# Tuning an antibody Fv against Cas2

The target is the bacterial CRISPR-associated endoribonuclease Cas2: MMVLVSYDVSTSSPGGDKRLRKVAKACRDLGQRVQFSVFEIEVDPAQWTALRQRLCDLIDPDIDSLRFYHLGAKWEARVEHVGAKPSLDLKGPLIF

The starting antibody Fv is: VH: EVQLQQSGAELVRPGSSVKISCKGSGYPFIRHFVNWVKQRPGQGLEWIGQIFPLVDIINYNGKFKGKATLTADKSSSTAYMQLSSLTSEDSAVYFCASPSRETRTAMAFWGQGTSVTVSS VL: DIVLTQSPASLTVSLGQRATISCRASESLLFLDDNYLHWYQQKPGQPPKLLIYRASNLNSGIPARFSGSGSRTDFTLTINPVEADDVATYYCQQDDKEPVTFGGGTKLEIK

In silico complex, binder last:
Amino acid sequence: MMVLVSYDVSTSSPGGDKRLRKVAKACRDLGQRVQFSVFEIEVDPAQWTALRQRLCDLIDPDIDSLRFYHLGAKWEARVEHVGAKPSLDLKGPLIF
Amino acid sequence: EVQLQQSGAELVRPGSSVKISCKGSGYPFIRHFVNWVKQRPGQGLEWIGQIFPLVDIINYNGKFKGKATLTADKSSSTAYMQLSSLTSEDSAVYFCASPSRETRTAMAFWGQGTSVTVSS
Amino acid sequence: DIVLTQSPASLTVSLGQRATISCRASESLLFLDDNYLHWYQQKPGQPPKLLIYRASNLNSGIPARFSGSGSRTDFTLTINPVEADDVATYYCQQDDKEPVTFGGGTKLEIK
């Protein structure tokens, strides 16, 4: 399965730099950086469950956020948001 | 063979808008970031922004927010850039560009460029 | 914004000589173990062509006489030996931090 992981970790808060590095390293262990704070992750469902849990445990949900774009076959995609609402200029984000 | 085919040259009036296209073939175009780059005559390169067509993740260079609007049609593997409120400063060649799987971010594939001329 | 400063602005070399182009970044481009600095060649009337990605990786189809080196803030593109086909403008580019930025370019000429 293929997931884009987009993260927004507040580095202005205490410990933010460390949280950012840990989030990035967790994504890097299973995927490839394809943009600034976006990783492409290709894993099986068990690996995804573990990574998702790890990422959720690493962030501060009051100030950090995660967005998961589950890329299906053809044109199918599903969006999941965890944590603080982003102030982003994104076209058509889907939060389920 | 990978190909990014852009729409033809545009001669437009100040204050109008123009929409240029970039059609990708030969690779999974809608599953990569498509970048847009401006080059004024005799000048360097300036990044406008990027779009991930499958899920419409869009990032703009702040200098081009309000000037450029990025969209995509994933069923036709085509990305679009609309430039609004055109002035002579918008006269340039505009490129679309995309990474390969191996380069991940570096722009391995380039369109031929679209010349936009804003006549005063 | 990360500023990329290229030097020299123009360079004239003889066929068969070594050309060296420098790119200095205002901030480190190292993200984990990769430097997000890329090199492009552009000939008049053509789009840019990717030569080197992530500081030192040779892009598919690019001759081995092109090489890249450097880390963090200081990067070098080397062309050795220079051939007539290398007359072009060369740009460095970073995508470590938003927005993506390019260097000002280096024109290479053959004497």
């Amino acid at each position: 399965m293929m997931v884009l992981v987009s993260y927004d970790v507040s580095t202005s808060s205490p410990g933010g730099d460390k949280r950012l590095r840990k989030v990035a390293k967790a994504c890097r262990d299973l995927g490839q950086r394809v943009q600034f704070s976006v990783f492409e992750i290709e894993v099986d469902p068990a690996q995804w469950t573990a990574l998702r849990q790890r990422l959720c445990d690493l962030i501060d949900p009051d100030i950090d956020s995660l967005r998961f774009y589950h890329l299906g076959a053809k044109w199918e995609a599903r969006v999941e948001h965890v944590g603080a609402k982003p102030s982003l200029d994104l076209k058509g984000p889907l939060i389920f | 063979e990978v190909q990014l085919q852009q729409s033809g040259a545009e001669l437009v009036r100040p204050g109008s808008s123009v929409k240029i296209s970039c059609k990708g073939s030969g690779y999974p175009f809608i599953r990569h970031f498509v970048n847009w780059v401006k080059q004024r005559p005799g000048q360097g390169l300036e990044w406008i922004g990027q779009i991930f067509p499958l899920v419409d993740i869009i990032n703009y260079n702040g200098k081009f927010k309000g000037k450029a609007t990025l969209t995509a049609d994933k069923s036709s593997s085509t990305a679009y850039m609309q430039l609004s409120s055109l002035t002579s400063e918008d006269s340039a060649v505009y490129f679309c560009a995309s990474p390969s799987r191996e380069t991940r971010t570096a722009m391995a594939f380039w369109g031929q460029g679209t010349s936009v001329t804003v006549s005063s | 914004d990360i500023v990329l400063t290229q030097s020299p602005a123009s360079l004239t070399v003889s066929l068969g000589q070594r050309a060296t182009i420098s790119c200095r970044a205002s901030e480190s481009l190292l993200f984990l173990d990769d430097n997000y600095l890329h090199w492009y060649q552009q000939k008049p009337g053509q789009p840019p062509k990717l030569l080197i990605y992530r500081a030192s990786n040779l892009n598919s189809g690019i001759p081995a006489r092109f090489s890249g080196s450097g880390s963090r803030t200081d990067f070098t593109l080397t062309i050795n030996p220079v051939e007539a086909d290398d007359v072009a403008t060369y740009y460095c580019q970073q995508d470590d931090k938003e927005p993506v930025t390019f260097g000002g370019g280096t024109k290479l000429e053959i004497k």

The site is a strand surface including Cas2 L4, Q32 to Q35, Y69 and L71, bordered by loop residues F36 and W75 and a helix carrying A24 and R28. Antibody residues are labelled heavy or light and numbered sequentially along each chain; unlabelled residues belong to Cas2.

Nothing here is measured in a lab: every structure and outcome is a computed prediction. Each mutant is compared with the parent, the best design up to that point.

## Across the heavy and light loops

The first mutant combines heavy F52→N, heavy R104→K and light F31→I. Heavy F52 rests on L4 and L71, heavy R104 on Q32, and light F31 on A24, R33 and F39. With these swaps in place, predicted binding falls sharply. No reliable pose emerges. Losing two aromatic rings is a plausible cause, though no swap is tested alone.

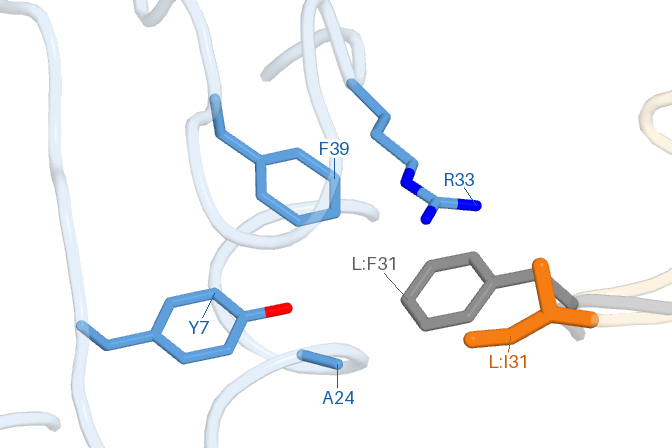
Light F31→I overlaid on the parent's pose near A24, R33 and F39, with the old side chain gray, the new one orange and target residues blue. The close-ups each come from a single predicted structure, whose polar contacts are dashed; some don't hold up in repeat predictions, and the text doesn't count them.

Next come heavy I30→Y, heavy L54→R and light E98→Q. Heavy I30 grazes target K74 and W75, heavy L54 sits against L71 and W75, and light E98 against F36. Assuming the binder acquires all three, the modelled complex is much less stable. Its geometry is uncertain, but I suspect the charge introduced on the hydrophobic L71/W75 patch.

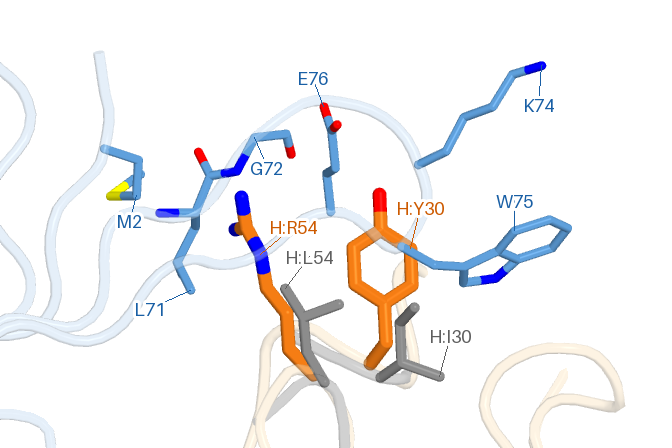
Heavy L54→R and I30→Y overlaid on the parent's pose near target L71, K74 and W75.

Consider heavy F52→M, heavy I57→T and light L32→I, at positions touching L4/L71, Y69 and A24/R28 respectively. Together they greatly worsen predicted binding and leave no convincing pose. Methionine lacks the flat ring and threonine is smaller and more polar, so hydrophobic fit may suffer.

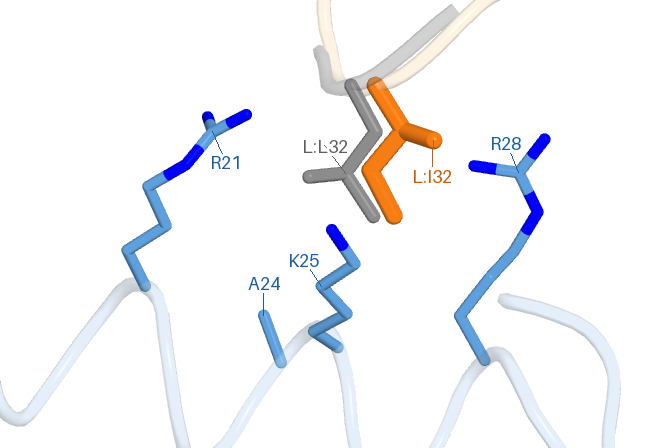
Light L32→I overlaid on the parent's pose beside A24, K25 and R28.

Heavy I57→P, heavy T105→F and light V100→P replace residues lying against Y69, V34 and F36 respectively. Once they are adopted, the Fv is expected to bind far more loosely. It cannot be placed with confidence. Prolines could distort the loops, and phenylalanine may crowd V34.

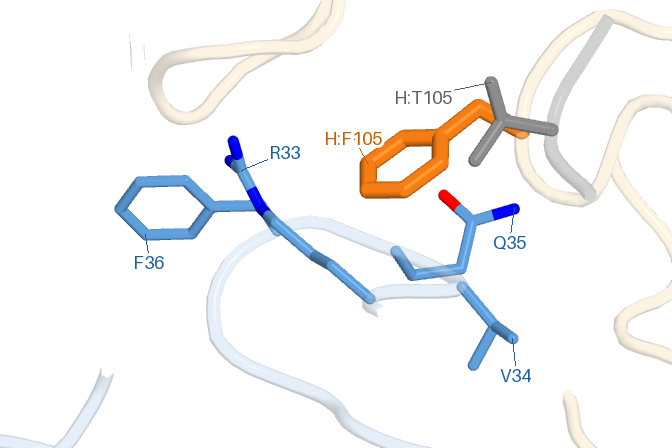
Heavy T105→F near R33, V34 and Q35.

Heavy L54→N and heavy R104→Y alter the contacts with L71/W75 and Q32. Against the parent, this mutant loses heavily on predicted affinity. There is no dependable structure to inspect, but it again puts a polar residue on a patch that probably prefers leucine.

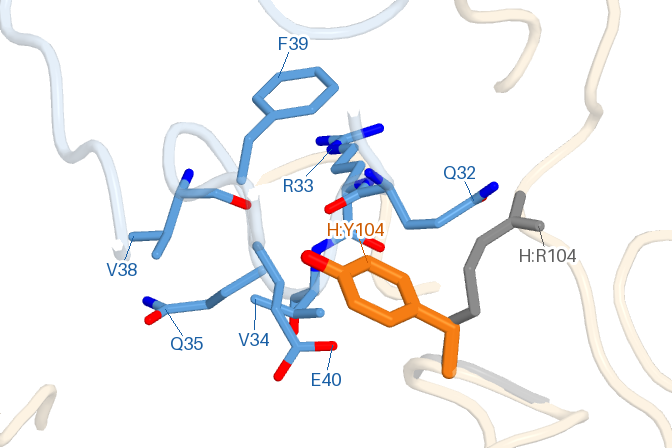
Heavy R104→Y overlaid on the parent's pose near Q32, R33 and V34.

Now take heavy V55→S, light F31→Y and light Y36→G. Heavy V55 touches Y69, while both light-chain rings lean on R33. With these in place, computed binding drops steeply and the pose is unresolved. Serine and glycine remove nonpolar surface, which may be the cost.

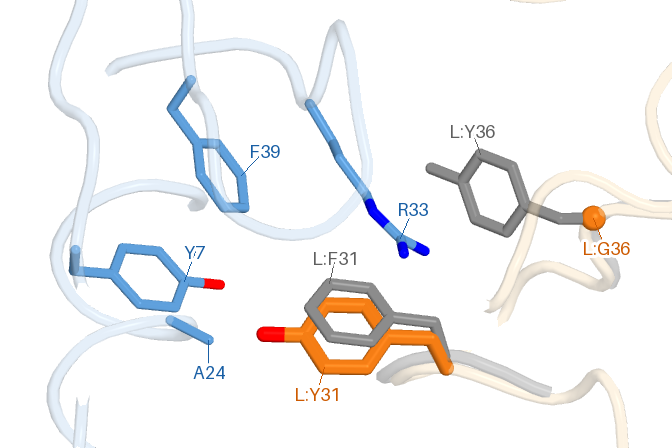
Light F31→Y and Y36→G overlaid on the parent's pose around A24, R33 and F39.

Light D95→F and light K97→Y change residues that only brush F36 and, for light D95, R33. Assuming both go in, the predicted complex is far less stable, with no trustworthy pose. Such faint contacts don't explain it; perhaps the rings disturb CDR-L3.

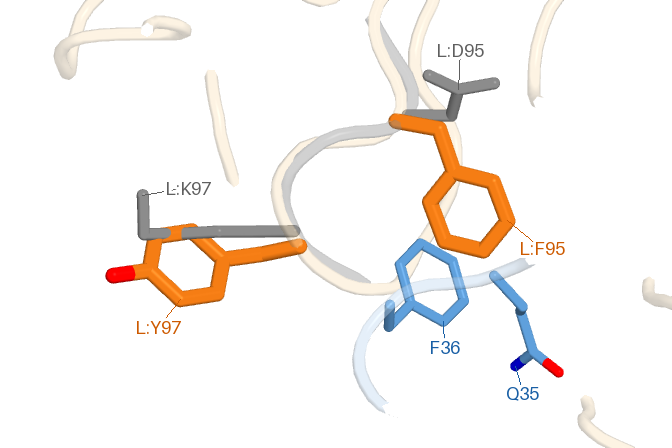
Light D95→F and K97→Y overlaid on the parent's pose near Q35 and F36.

## CDR-H1 and CDR-H2

Consider heavy F33→Y, where the original ring lies over V34 and Q35. This swap alone makes predicted binding much worse. No credible pose remains. The only addition is a hydroxyl, which probably lacks room or a hydrogen-bond partner.

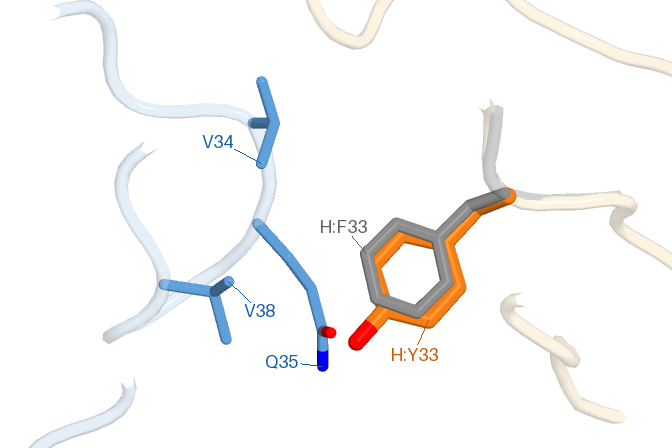
Heavy F33→Y overlaid on the parent's pose beside V34, Q35 and V38.

Heavy I58→R replaces a residue touching K91. Once it is adopted, the Fv is predicted to bind about as before. The arginine makes no lasting contact with Cas2, suggesting the original one matters little. The parent keeps isoleucine.

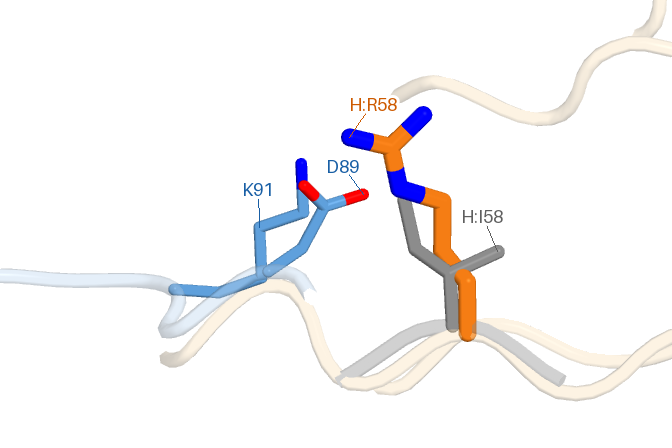
Heavy I58→R near D89 and K91.

Heavy V55→T changes a residue resting on Y69. Against the parent, it loses badly on computed affinity, and its placement becomes uncertain. Threonine has nearly valine's shape, so polarity is the likely problem, consistent with the earlier serine mutant.

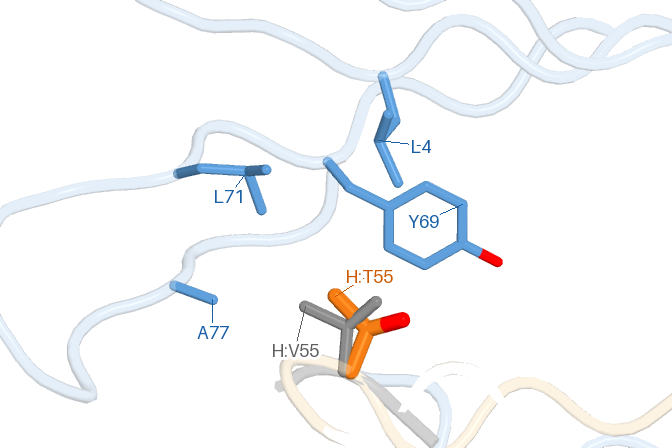
Heavy V55→T overlaid on the parent's pose near L4, Y69 and L71.

## CDR-L3 and the neighbouring heavy loop

Light E98→Q and light V100→I change two residues flanking F36. With both in place, predicted binding rises, and this mutant becomes the parent. Light Q98 keeps F36 and adds a hydrogen bond to Q35, light I100 skims Q35, and light K97 settles against F36. The extra contacts may explain the gain, but neither swap can claim it alone.

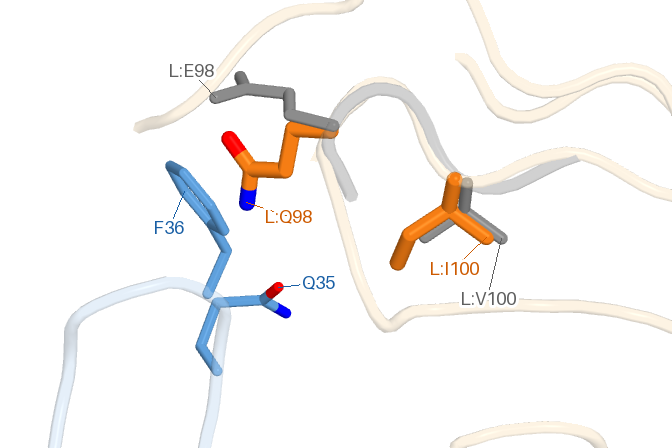
Light E98→Q and V100→I beside Q35 and F36.

Light D96→T replaces a residue holding R33 by both a salt bridge and a backbone hydrogen bond. Assuming the binder acquires it, the modelled complex is much less stable. Threonine only grazes R33 and F36, the pose shifts, and hydrogen bonds from heavy R31 to the G72 backbone and light Q98 to Q35 disappear. The aspartate probably helps orient the Fv.

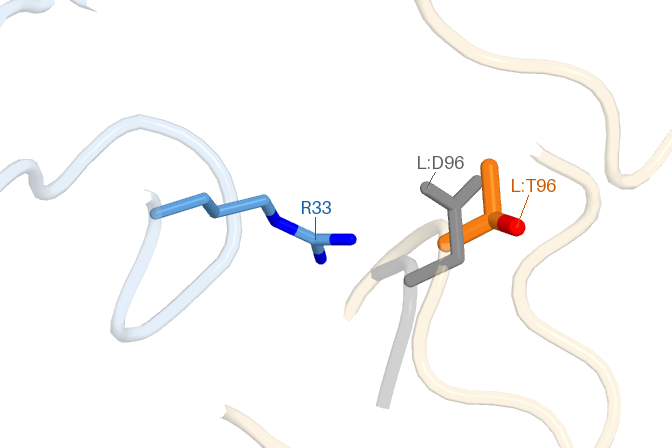
Light D96→T next to R33.

Consider heavy F52→H, heavy I57→L and light D96→K, at the contacts with L4/L71, Y69 and R33 respectively. The combination worsens predicted binding. Heavy H52 keeps only L4, heavy L57 moves to V38, and light F31 loses F39. Light K96 loses the salt bridge but retains the backbone bond, which may be why even a reversed charge accompanies a smaller loss than threonine does.

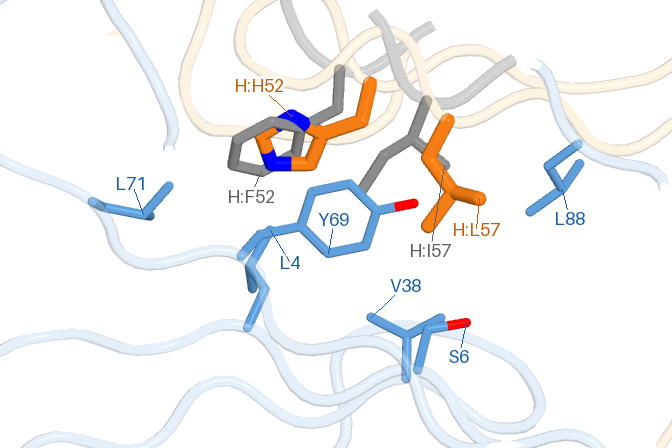
Heavy F52→H and I57→L near L4, V38, Y69 and L71.

## The strand from Q32 to Q35

Heavy Q50→S shortens a side chain that presses against Q35 and hydrogen-bonds to it. Once it is adopted, the Fv is predicted to bind more tightly, giving a new parent. Serine keeps the hydrogen bond, and heavy F33 gains contact with V34 and V38. The smaller residue probably lets that ring seat better.

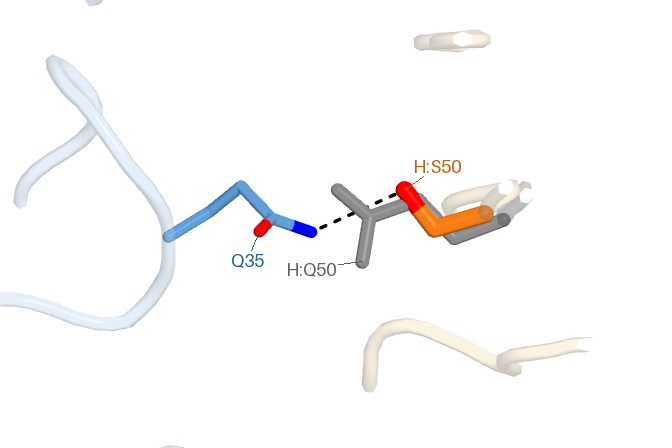
Heavy Q50→S beside Q35.

Next are heavy R101→K, heavy R104→G and the reversion light Q98→E. Heavy R101 has no persistent contact, heavy R104 lies against Q32, and light Q98 engages Q35 and F36. Against the parent, this mutant wins on predicted affinity and is carried forward.

Heavy K101 forms a salt bridge with E42 and a backbone hydrogen bond with Q32, while heavy G104 hardly touches the strand. Heavy N35 gains a hydrogen bond to Q35, and heavy W47 and light I100 meet F36. Light E98 keeps F36 but loses the Q35 bond; light D95's backbone bond to R33 and light K97's F36 contact also go. Glycine may make room for the lysine, though the swaps aren't separated.

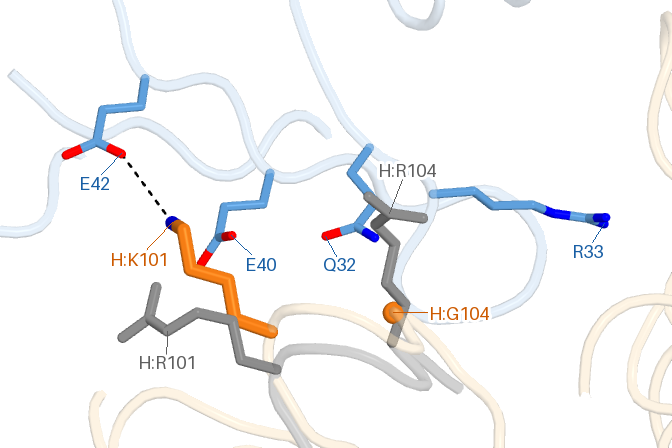
Heavy R101→K and R104→G near Q32, R33, E40 and E42.

Heavy S50→D replaces the serine hydrogen-bonded to Q35. With it in place, predicted binding falls sharply, and no reliable pose is found. Both neutral residues work here, so burying a negative charge is the likely trouble.

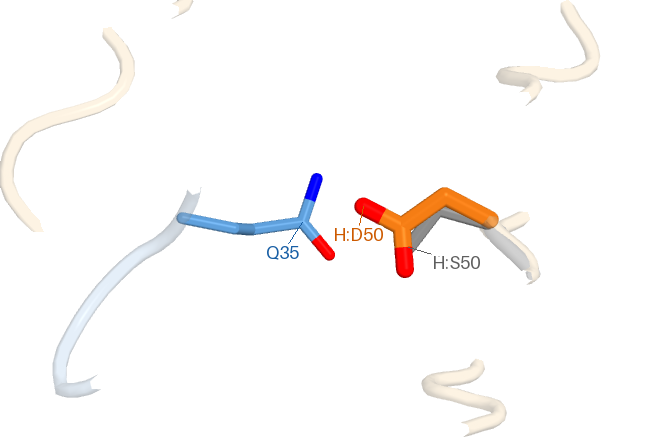
Heavy S50→D overlaid on the parent's pose beside Q35.

## What Cas2 wants from a binder

The best design carries heavy Q50→S, R101→K and R104→G plus light V100→I. Its interface is confidently modelled, and its predicted binding is far better than at the start.

Its sequence is: VH: EVQLQQSGAELVRPGSSVKISCKGSGYPFIRHFVNWVKQRPGQGLEWIGSIFPLVDIINYNGKFKGKATLTADKSSSTAYMQLSSLTSEDSAVYFCASPSKETGTAMAFWGQGTSVTVSS VL: DIVLTQSPASLTVSLGQRATISCRASESLLFLDDNYLHWYQQKPGQPPKLLIYRASNLNSGIPARFSGSGSRTDFTLTINPVEADDVATYYCQQDDKEPITFGGGTKLEIK

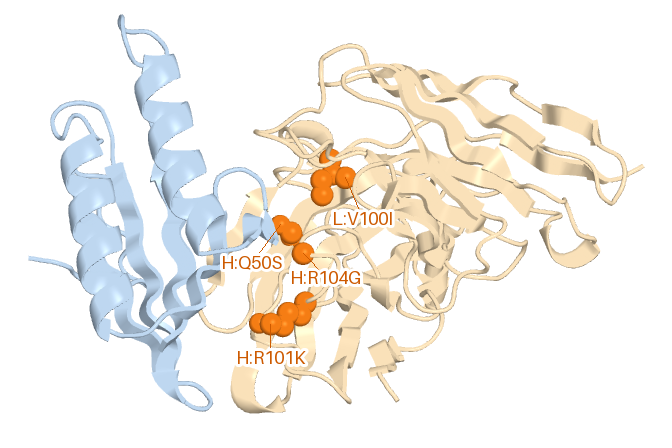
The final complex, with Cas2 pale blue, the Fv pale orange and side chains that differ from the start as orange spheres.

The predictions favor nonpolar cover for the hydrophobic patches: phenylalanine at heavy 33 over V34 and V38, and valine at heavy 55 against Y69. With support only from combined mutants, they also favor keeping heavy F52, L54 and I57 over L4, Y69, L71 and W75, and light F31, L32 and Y36 around A24 and R33. Heavy W47 and light I100 flank F36.

Among polar contacts, they favor aspartate at light 96 for R33, a small neutral hydrogen-bonding residue at heavy 50 for Q35, and lysine at heavy 101 for E42, seen alongside glycine at heavy 104. They argue against added hydroxyls at heavy 33 and 55, an acid at heavy 50, and giving up the R33 salt bridge.